# Fitting a minibinder to a protein-tyrosine-phosphatase

The starting design is a 74-residue, four-helix minibinder that sits mostly against loops of its target, a protein-tyrosine-phosphatase from Eubacteriales.

Target: MEVIDFHSHVLPGIDDGSRNIETSIEMLRLSRNAGVDRMIATPHFYADEDRIEHFLEKREHAYQSLIEAVTTENISDTPQLLLGAEVAFFDGIGDADKVDRLTIQGTELLLLEMPFRTWTDEDLLQVKKLIHERQLRIIIAHLERFMKISGNKPYIKKLMELPVTIQINAESLSDWKQGGMLIRMFQKRQAHILGSDCHGVHHRPPNLIEGRQRLEKKAGADILAEIDAYGCQLLGLR

Starting design: GAERLKELFQEDFAPYYDPFRDFIRERRRRGLDGGEAVEILLDYLAWIKERLLPDAYAEHAAAVFKVKAIVERE

Here is the predicted structure of the unmutated complex.
Amino acid sequence: MEVIDFHSHVLPGIDDGSRNIETSIEMLRLSRNAGVDRMIATPHFYADEDRIEHFLEKREHAYQSLIEAVTTENISDTPQLLLGAEVAFFDGIGDADKVDRLTIQGTELLLLEMPFRTWTDEDLLQVKKLIHERQLRIIIAHLERFMKISGNKPYIKKLMELPVTIQINAESLSDWKQGGMLIRMFQKRQAHILGSDCHGVHHRPPNLIEGRQRLEKKAGADILAEIDAYGCQLLGLR
Amino acid sequence: GAERLKELFQEDFAPYYDPFRDFIRERRRRGLDGGEAVEILLDYLAWIKERLLPDAYAEHAAAVFKVKAIVERE
């Protein structure tokens, strides 16, 4: 069963992640050497800064540049890349039909970053529209970040009652305050998949495996098998 | 300015970068994208104080004060 990183900023020069092709190649090497089989590239998309068509052109260009360099340098052992986006929530997102184009390649999966403020019932309505009107399968990016926001507990509960996938950043499993609670969320099947949210080599590196090791140590190997099976099923893999 | 602060958070205070990035984006949207580094940091402290639970605020604020000390030496 494949080890999948669902959240990364590995594409060169497109966002606040990797600055150049050399950094991107090293991030791929670090990920593969640590045991990652497949990596979802999810550069930031901000509707107030970019149009979807322009973002897709930039993403394709960055991807092609990276793949060409990997081929030219004869790098034979890297994670298989899939393209997606980390889509920042915006008012009216549930009515924006063009967001269907920001899903992970070959799927209806959309990685959604909820706003960094106390949520509202209107925010949850937008997520419901994405699910039911756009018929997207929503992955909530790094849910644990929003647990630190005052007043969010009831809204997080409502969000988790929707048919959404919950992605946790691997590094958060080692946090002394949150780590234990997040591990219990995986045990209760309230959290489903991991992402590194990696941005470079020296800071915020591809550290998915460290979080997986923490999970295995605290909750046993069966939980990793469940996570990997869930991720493979999301992508239509065996 | 804001670019130097983003570099400091991203490189030296990475756990606190994403909220700061979101703050800078909101500041820009409101037409407040200029200013001296210390002024920006004080505005950020107020912004996270409104949003974070007390323990999370204390951790972020400690990082902000370390960044403030760095930029004041410059």

Binder helix 2 lies along a charged surface that includes target Asp16, Glu113 and Arg145. Helix 3 and the following loop cover target Phe116 and Lys148, while helices 1 and 4 add outlying contacts. Residues below belong to the binder unless assigned to the target. None of these binders has been made or tested; all structures and binding effects are predictions.

## Helix 2 and the surrounding scaffold

Round 1 puts glutamate in place of Ala69, a helix 4 residue with no lasting target contact. Is the variant predicted to bind more poorly than the starting design?

Result: No, it is predicted to be about equivalent. Glu69 also makes no steady contact. The starting design remains the template, the best design so far and the basis for the next substitution.

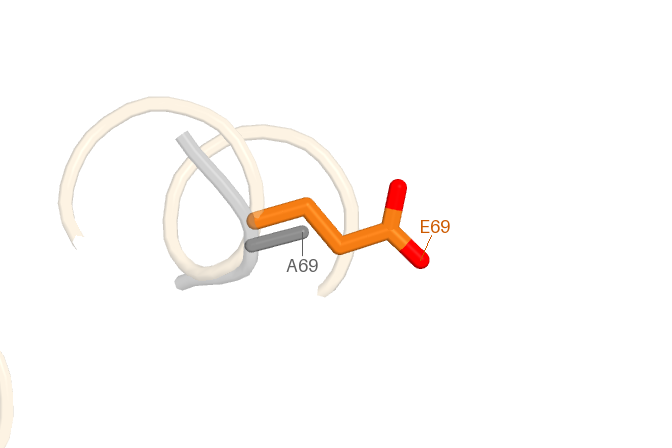
Glutamate in place of Ala69, with the old side chain gray and the new orange; target residues, blue in close-ups, are too distant to appear. Throughout, dashed lines are the polar contacts of just the one model drawn; some don't hold up in repeat predictions, and the text doesn't count them.

Round 2 tries aspartate in place of Pro19, which rests against target Phe116 from helix 2. How would you characterise the impact on the bound state?

Result: The modelled bound state is stabilised, and Asp19 enters the template. It keeps the packing and forms salt bridges with target Arg145 and Lys148, so charge pairing probably explains the gain. Nearby, Asp22 takes over Asp18's salt bridge to target Arg145.

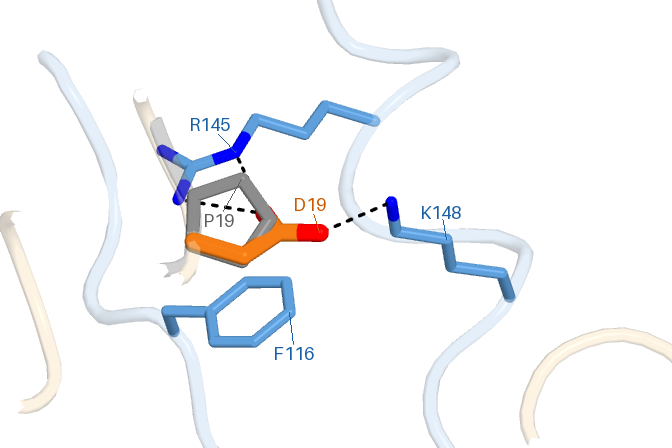
Aspartate in place of Pro19, with target Phe116, Arg145 and Lys148.

Round 3 puts asparagine in place of Leu52, a loop residue nestled against target Phe116 and Lys148. Is binding gained or reduced?

Result: Predicted binding is greatly reduced, and the template keeps Leu52. No reliable pose emerges. A small polar amide is probably a poor match for an aromatic ring and the hydrocarbon stretch of a lysine.

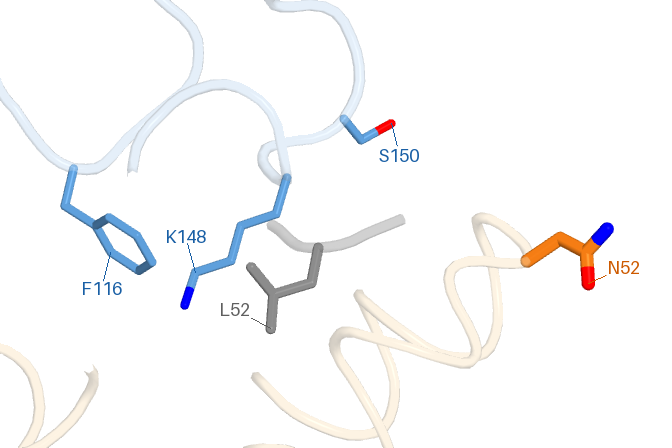
Asparagine in place of Leu52, overlaid on the template's pose, with target Phe116, Lys148 and Ser150.

Round 4 tries isoleucine in place of Leu8, in helix 1 and without steady target contact. Is this variant a poorer binder than the template?

Result: No, it is predicted to be a better one, and Ile8 is carried forward. It makes no steady contact either, so the contacts leave the gain unexplained.

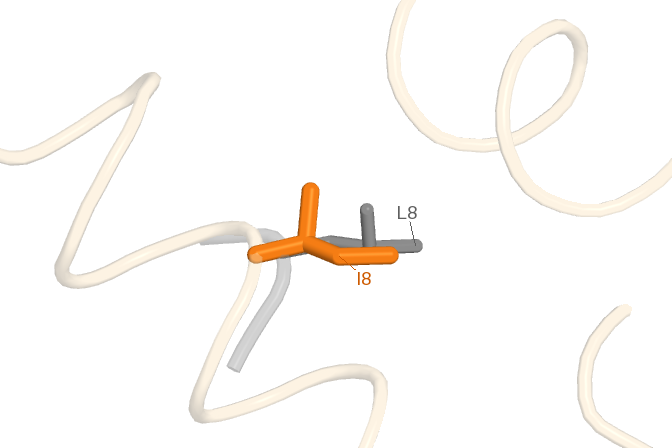
Isoleucine in place of Leu8, with no target residue near enough to draw.

Round 5 puts threonine in place of Arg21. This helix 2 arginine hydrogen-bonds to target His44 and Tyr46 and pairs with target Glu113, though it lies near the like charge of target Arg145. What happens to the bound state?

Result: It is strongly destabilised in the prediction, so Arg21 stays. Thr21 holds no lasting contact, presumably because it lacks both the reach and the positive charge this site suits.

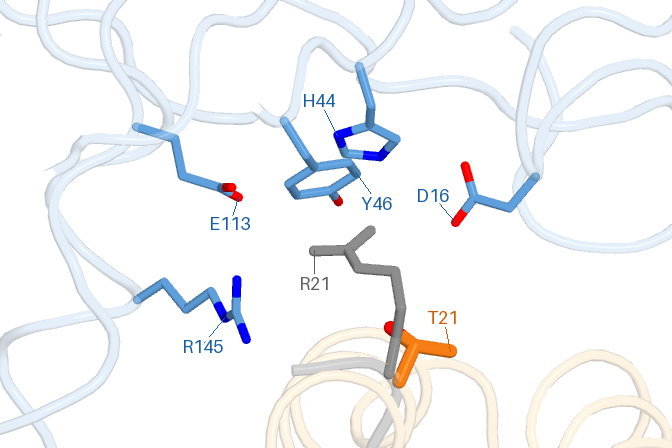
Threonine in place of Arg21, with target His44, Tyr46, Glu113 and Arg145.

Round 6 tries aspartate in place of Phe65, a helix 4 residue that does not steadily engage the target. Is binding gained or reduced?

Result: Predicted binding is gained, and Asp65 joins the template. It finds no target partner, so direct contacts offer no explanation.

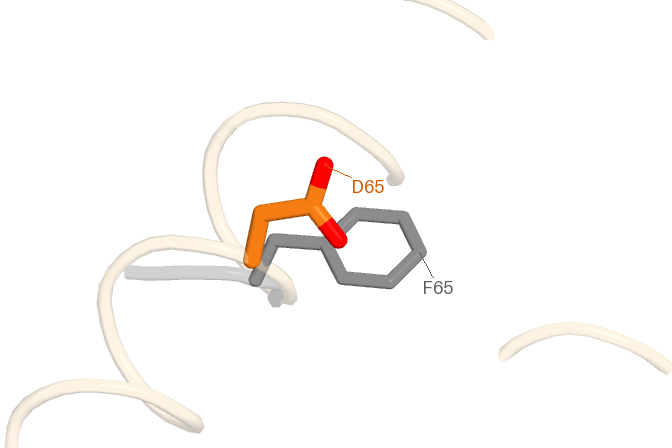
Aspartate in place of Phe65, with no target residue in drawing range.

Round 7 puts threonine in place of Tyr17, which leans on target Asp16 from helix 2 and hydrogen-bonds to it. Is this variant a poorer binder than the template?

Result: Yes, it is predicted to be far poorer, and Tyr17 stays. Thr17 only grazes target Arg204. It still has a hydroxyl, but apparently on too short a side chain to reach target Asp16.

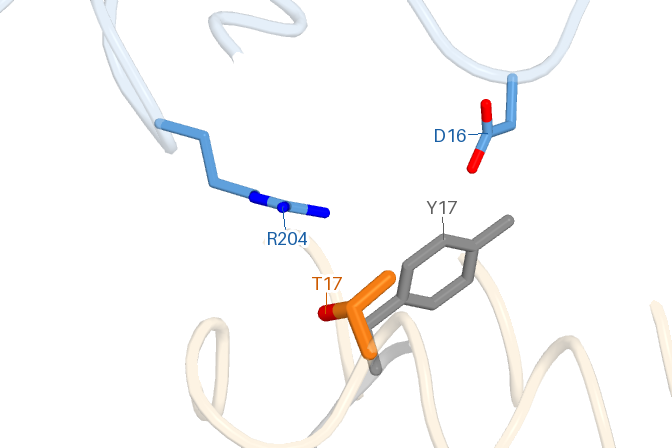
Threonine in place of Tyr17, with target Asp16 and Arg204.

## The loop and the edges of the interface

Round 8 again puts glutamate in place of Ala69, still without steady target contact, in a template now carrying Ile8, Asp19 and Asp65. How is the bound state affected?

Result: The computed bound state is strongly destabilised, and Ala69 stays. Glu69 gains no target partner, while Arg21 and Arg29 lose their salt bridges to target Glu113 and Asp48, respectively. Repulsion from Asp65, one helical turn away and absent in round 1, could explain why the same substitution now does harm.

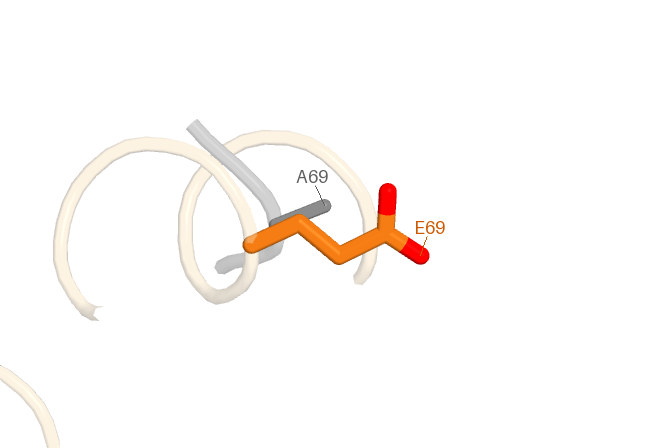
Glutamate in place of Ala69, with no target residue close enough to show.

Round 9 combines asparagine in place of Asp22, glutamine in place of Arg51, isoleucine in place of Leu53 and leucine in place of Asp55. Asp22 in helix 2 pairs with target Arg145. Arg51 in helix 3 hydrogen-bonds to the target backbone at Phe116 and Ser150, loop residue Leu53 lies against target Lys148 and Ser150, and Asp55 in helix 4 brushes target Lys177. Is binding gained or reduced?

Result: Predicted binding is greatly reduced, and the template stands. The binder shifts, with Asn22 meeting target Phe116 and Leu55 meeting target Lys177. Position 22 loses its salt bridge, position 51 its bond to target Phe116, and position 53 its packing against target Ser150. Any of these losses may contribute.

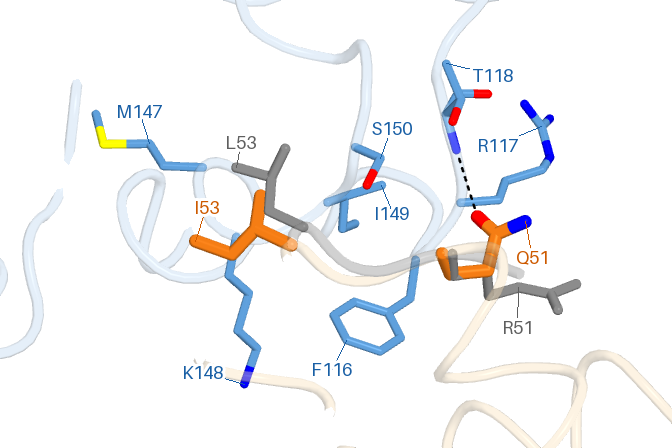
Glutamine in place of Arg51 and isoleucine in place of Leu53, with target Phe116, Lys148 and Ser150.

Round 10 brings leucine in place of Lys6 in helix 1, proline in place of Ala14 in helix 2, and, in helix 3, glutamate in place of Asp43 and phenylalanine in place of Tyr44. Only Ala14 has a steady contact, with target Arg204. Is this variant a poorer binder than the template?

Result: No, it is predicted to bind better, and all four substitutions are kept. Pro14 still rests on target Arg204, and Asp55 gains a salt bridge to target Lys177. That bridge may help, but no single substitution can be credited.

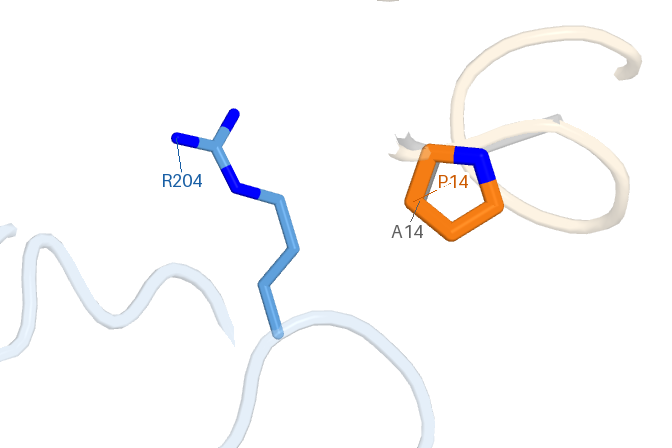
Proline in place of Ala14, with target Arg204.

## The charged face of helix 2 and its neighbours

Round 11 puts tryptophan in place of Asp18. This aspartate pairs with target Arg204 and shares a backbone hydrogen bond with target Arg145, but sits near the target's acidic Asp16 and Asp197. How would you characterise the impact on the bound state?

Result: It is predicted to be strongly destabilised, so Asp18 stays. The variant cannot be placed with confidence. Losing the charge, or forcing a bulky ring into a polar site, probably outweighs any relief from repulsion.

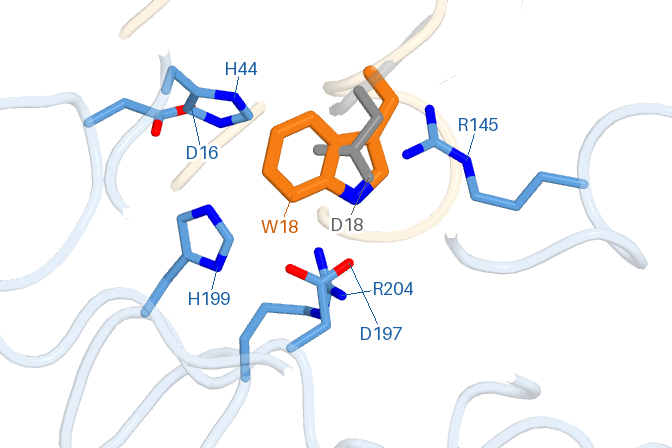
Tryptophan in place of Asp18, with target Asp16, Arg145, Asp197 and Arg204.

Round 12 combines glutamate in place of Asp18, alanine in place of Asp19, lysine in place of Arg25 and proline in place of Arg51. Between them, the aspartates pair with target Arg204, Arg145 and Lys148. Arg25 lies on target Tyr46 and bridges to target Asp48 and Glu49, while Arg51 holds target Phe116 and Ser150. Is binding gained or reduced?

Result: Computed binding is greatly reduced, and nothing is kept. With no dependable pose, the cause is uncertain. Disrupted salt bridges and a proline distorting helix 3 are both plausible.

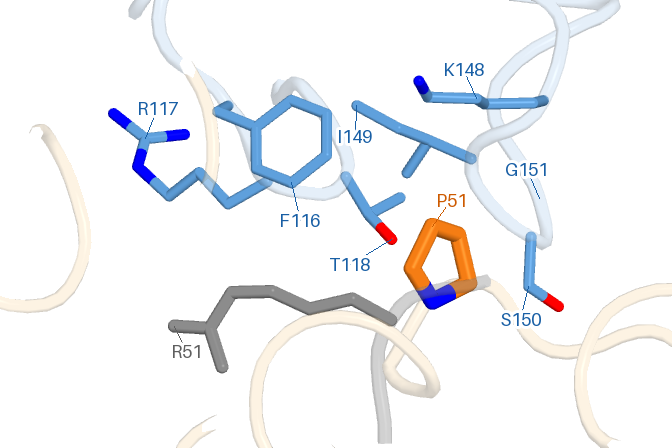
Proline in place of Arg51, overlaid on the template's pose, with target Phe116, Lys148 and Ser150.

Round 13 tries tyrosine in place of Asp22, which pairs with target Arg145 close to the like charge of target Glu113. Is this variant a poorer binder than the template?

Result: Yes, it is predicted to be poorer, and Asp22 stays. Tyr22 settles against target Phe116. Target Arg145 loses its salt bridges to positions 19 and 22 while gaining one to Asp18, and Arg21 loses its bridge to target Glu113. The added packing seems not to repay the lost charge pairs.

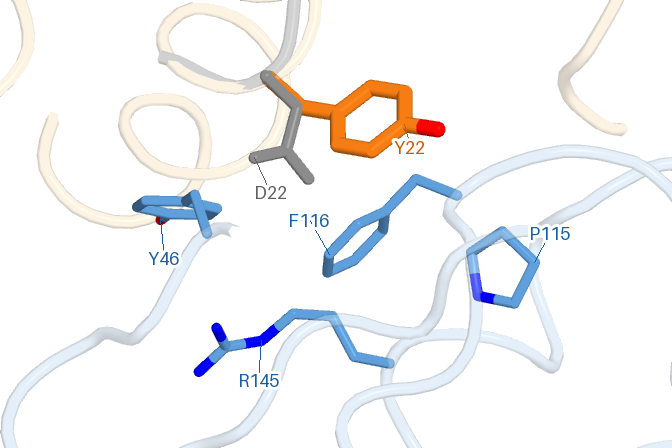
Tyrosine in place of Asp22, with target Tyr46, Phe116 and Arg145.

Round 14 puts proline in place of Asp19, which touches target Phe116 and pairs with target Arg145 and Lys148. What does this reversion do to the bound state?

Result: The modelled bound state is destabilised, so Asp19 stays. Pro19 keeps the packing but forms neither salt bridge, although Asp18 picks one up with target Arg145. As in round 2, negative charge here appears to help.

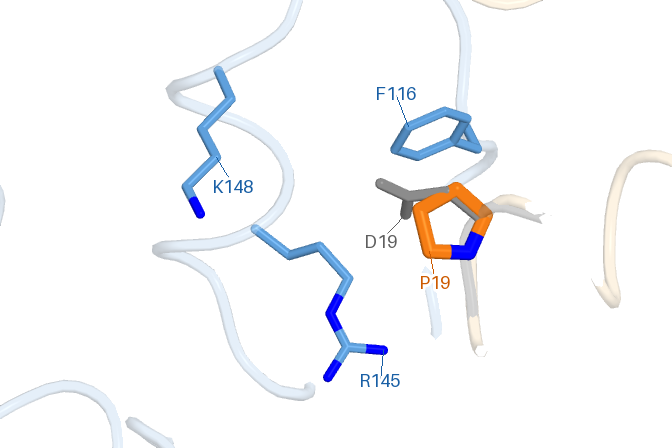
Proline in place of Asp19, with target Phe116, Arg145 and Lys148.

Round 15 combines proline in place of Asp19 with phenylalanine in place of Gln10, serine in place of Pro14 and glutamine in place of His60. Gln10 in helix 1 bonds to the backbone of target Asp16 and touches target His203. Pro14 rests on target Arg204, and His60 in helix 4 skims target Lys148. Is binding gained or reduced?

Result: Predicted binding is greatly reduced, and the template is unchanged. Pro19 retains only its packing, while Phe10, Ser14 and Gln60 make no steady contacts. The drop exceeds that for Pro19 alone, suggesting a further cost among the other three.

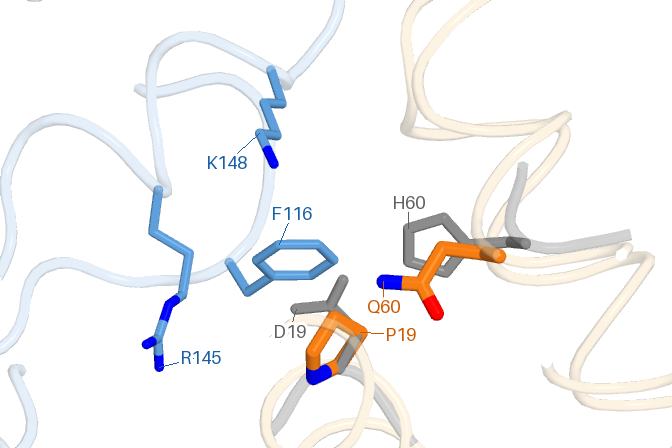
Proline in place of Asp19 and glutamine in place of His60, with target Phe116, Arg145 and Lys148.

Round 16 brings glutamine in place of Arg21, lysine in place of Arg29, isoleucine in place of Leu52 and glutamine in place of Leu53. From helix 2, Arg21 pairs with target Asp16 and Glu113, and Arg29 with target Asp48. The loop leucines together cover target Phe116 and Lys148 through Ser150. Is this variant a poorer binder than the template?

Result: Yes, it is predicted to be far poorer, and nothing is carried forward. No trustworthy pose is found. Rounds 3 and 5 make positions 52 and 21 likely contributors, though the four effects cannot be separated.

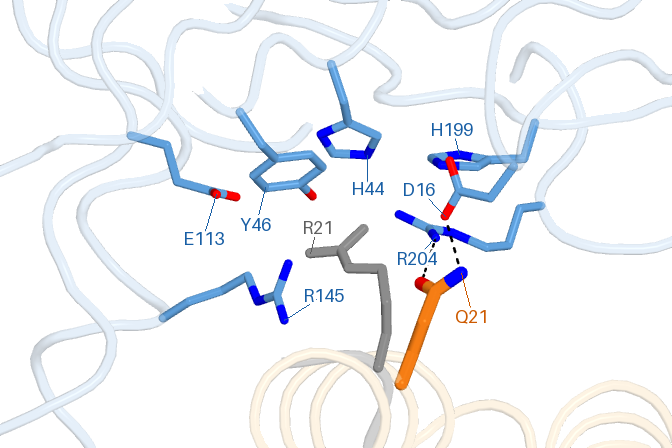
Glutamine in place of Arg21, with target Asp16, His44, Glu113 and Arg145.

## The whole interface

The best design is the template from round 10, carrying Leu6, Ile8, Pro14, Asp19, Glu43, Phe44 and Asp65. It is predicted to bind far better than the start, with a confidently modelled interface.

Final design: GAERLLEIFQEDFPPYYDDFRDFIRERRRRGLDGGEAVEILLEFLAWIKERLLPDAYAEHAAAVDKVKAIVERE

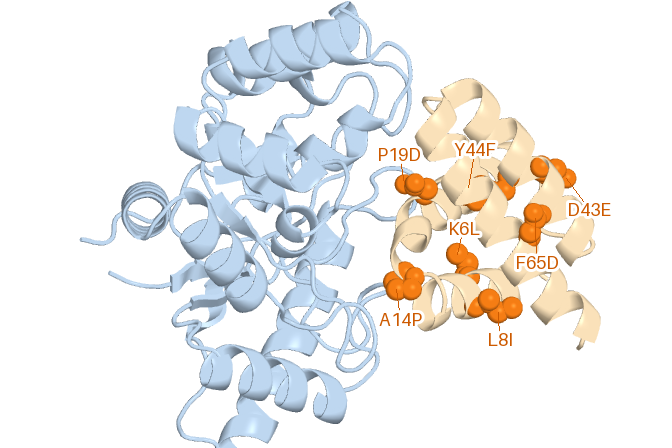
The final complex, with the target pale blue, the binder pale orange and side chains that differ from the start as orange spheres.

The predictions favor a helix 2 that complements the target's mixed charges. Aspartates at 18, 19 and 22 meet target Arg204, Arg145 and Lys148, while the long side chains of Tyr17 and Arg21 reach target Asp16, with Arg21 also engaging target Glu113. Arg25 and Arg29 pair with further target acids, though neither is tested alone.

They also favor hydrophobic leucine at 52 against target Phe116 and Lys148, flanked by backbone hydrogen bonds from positions 51 and 53. They disfavor short side chains at 17 or 21, aromatic rings at 18 or 22, and a small polar residue at 52. Away from the interface, they favor Ile8 and Asp65, but argue against adding Glu69 to a design that carries them.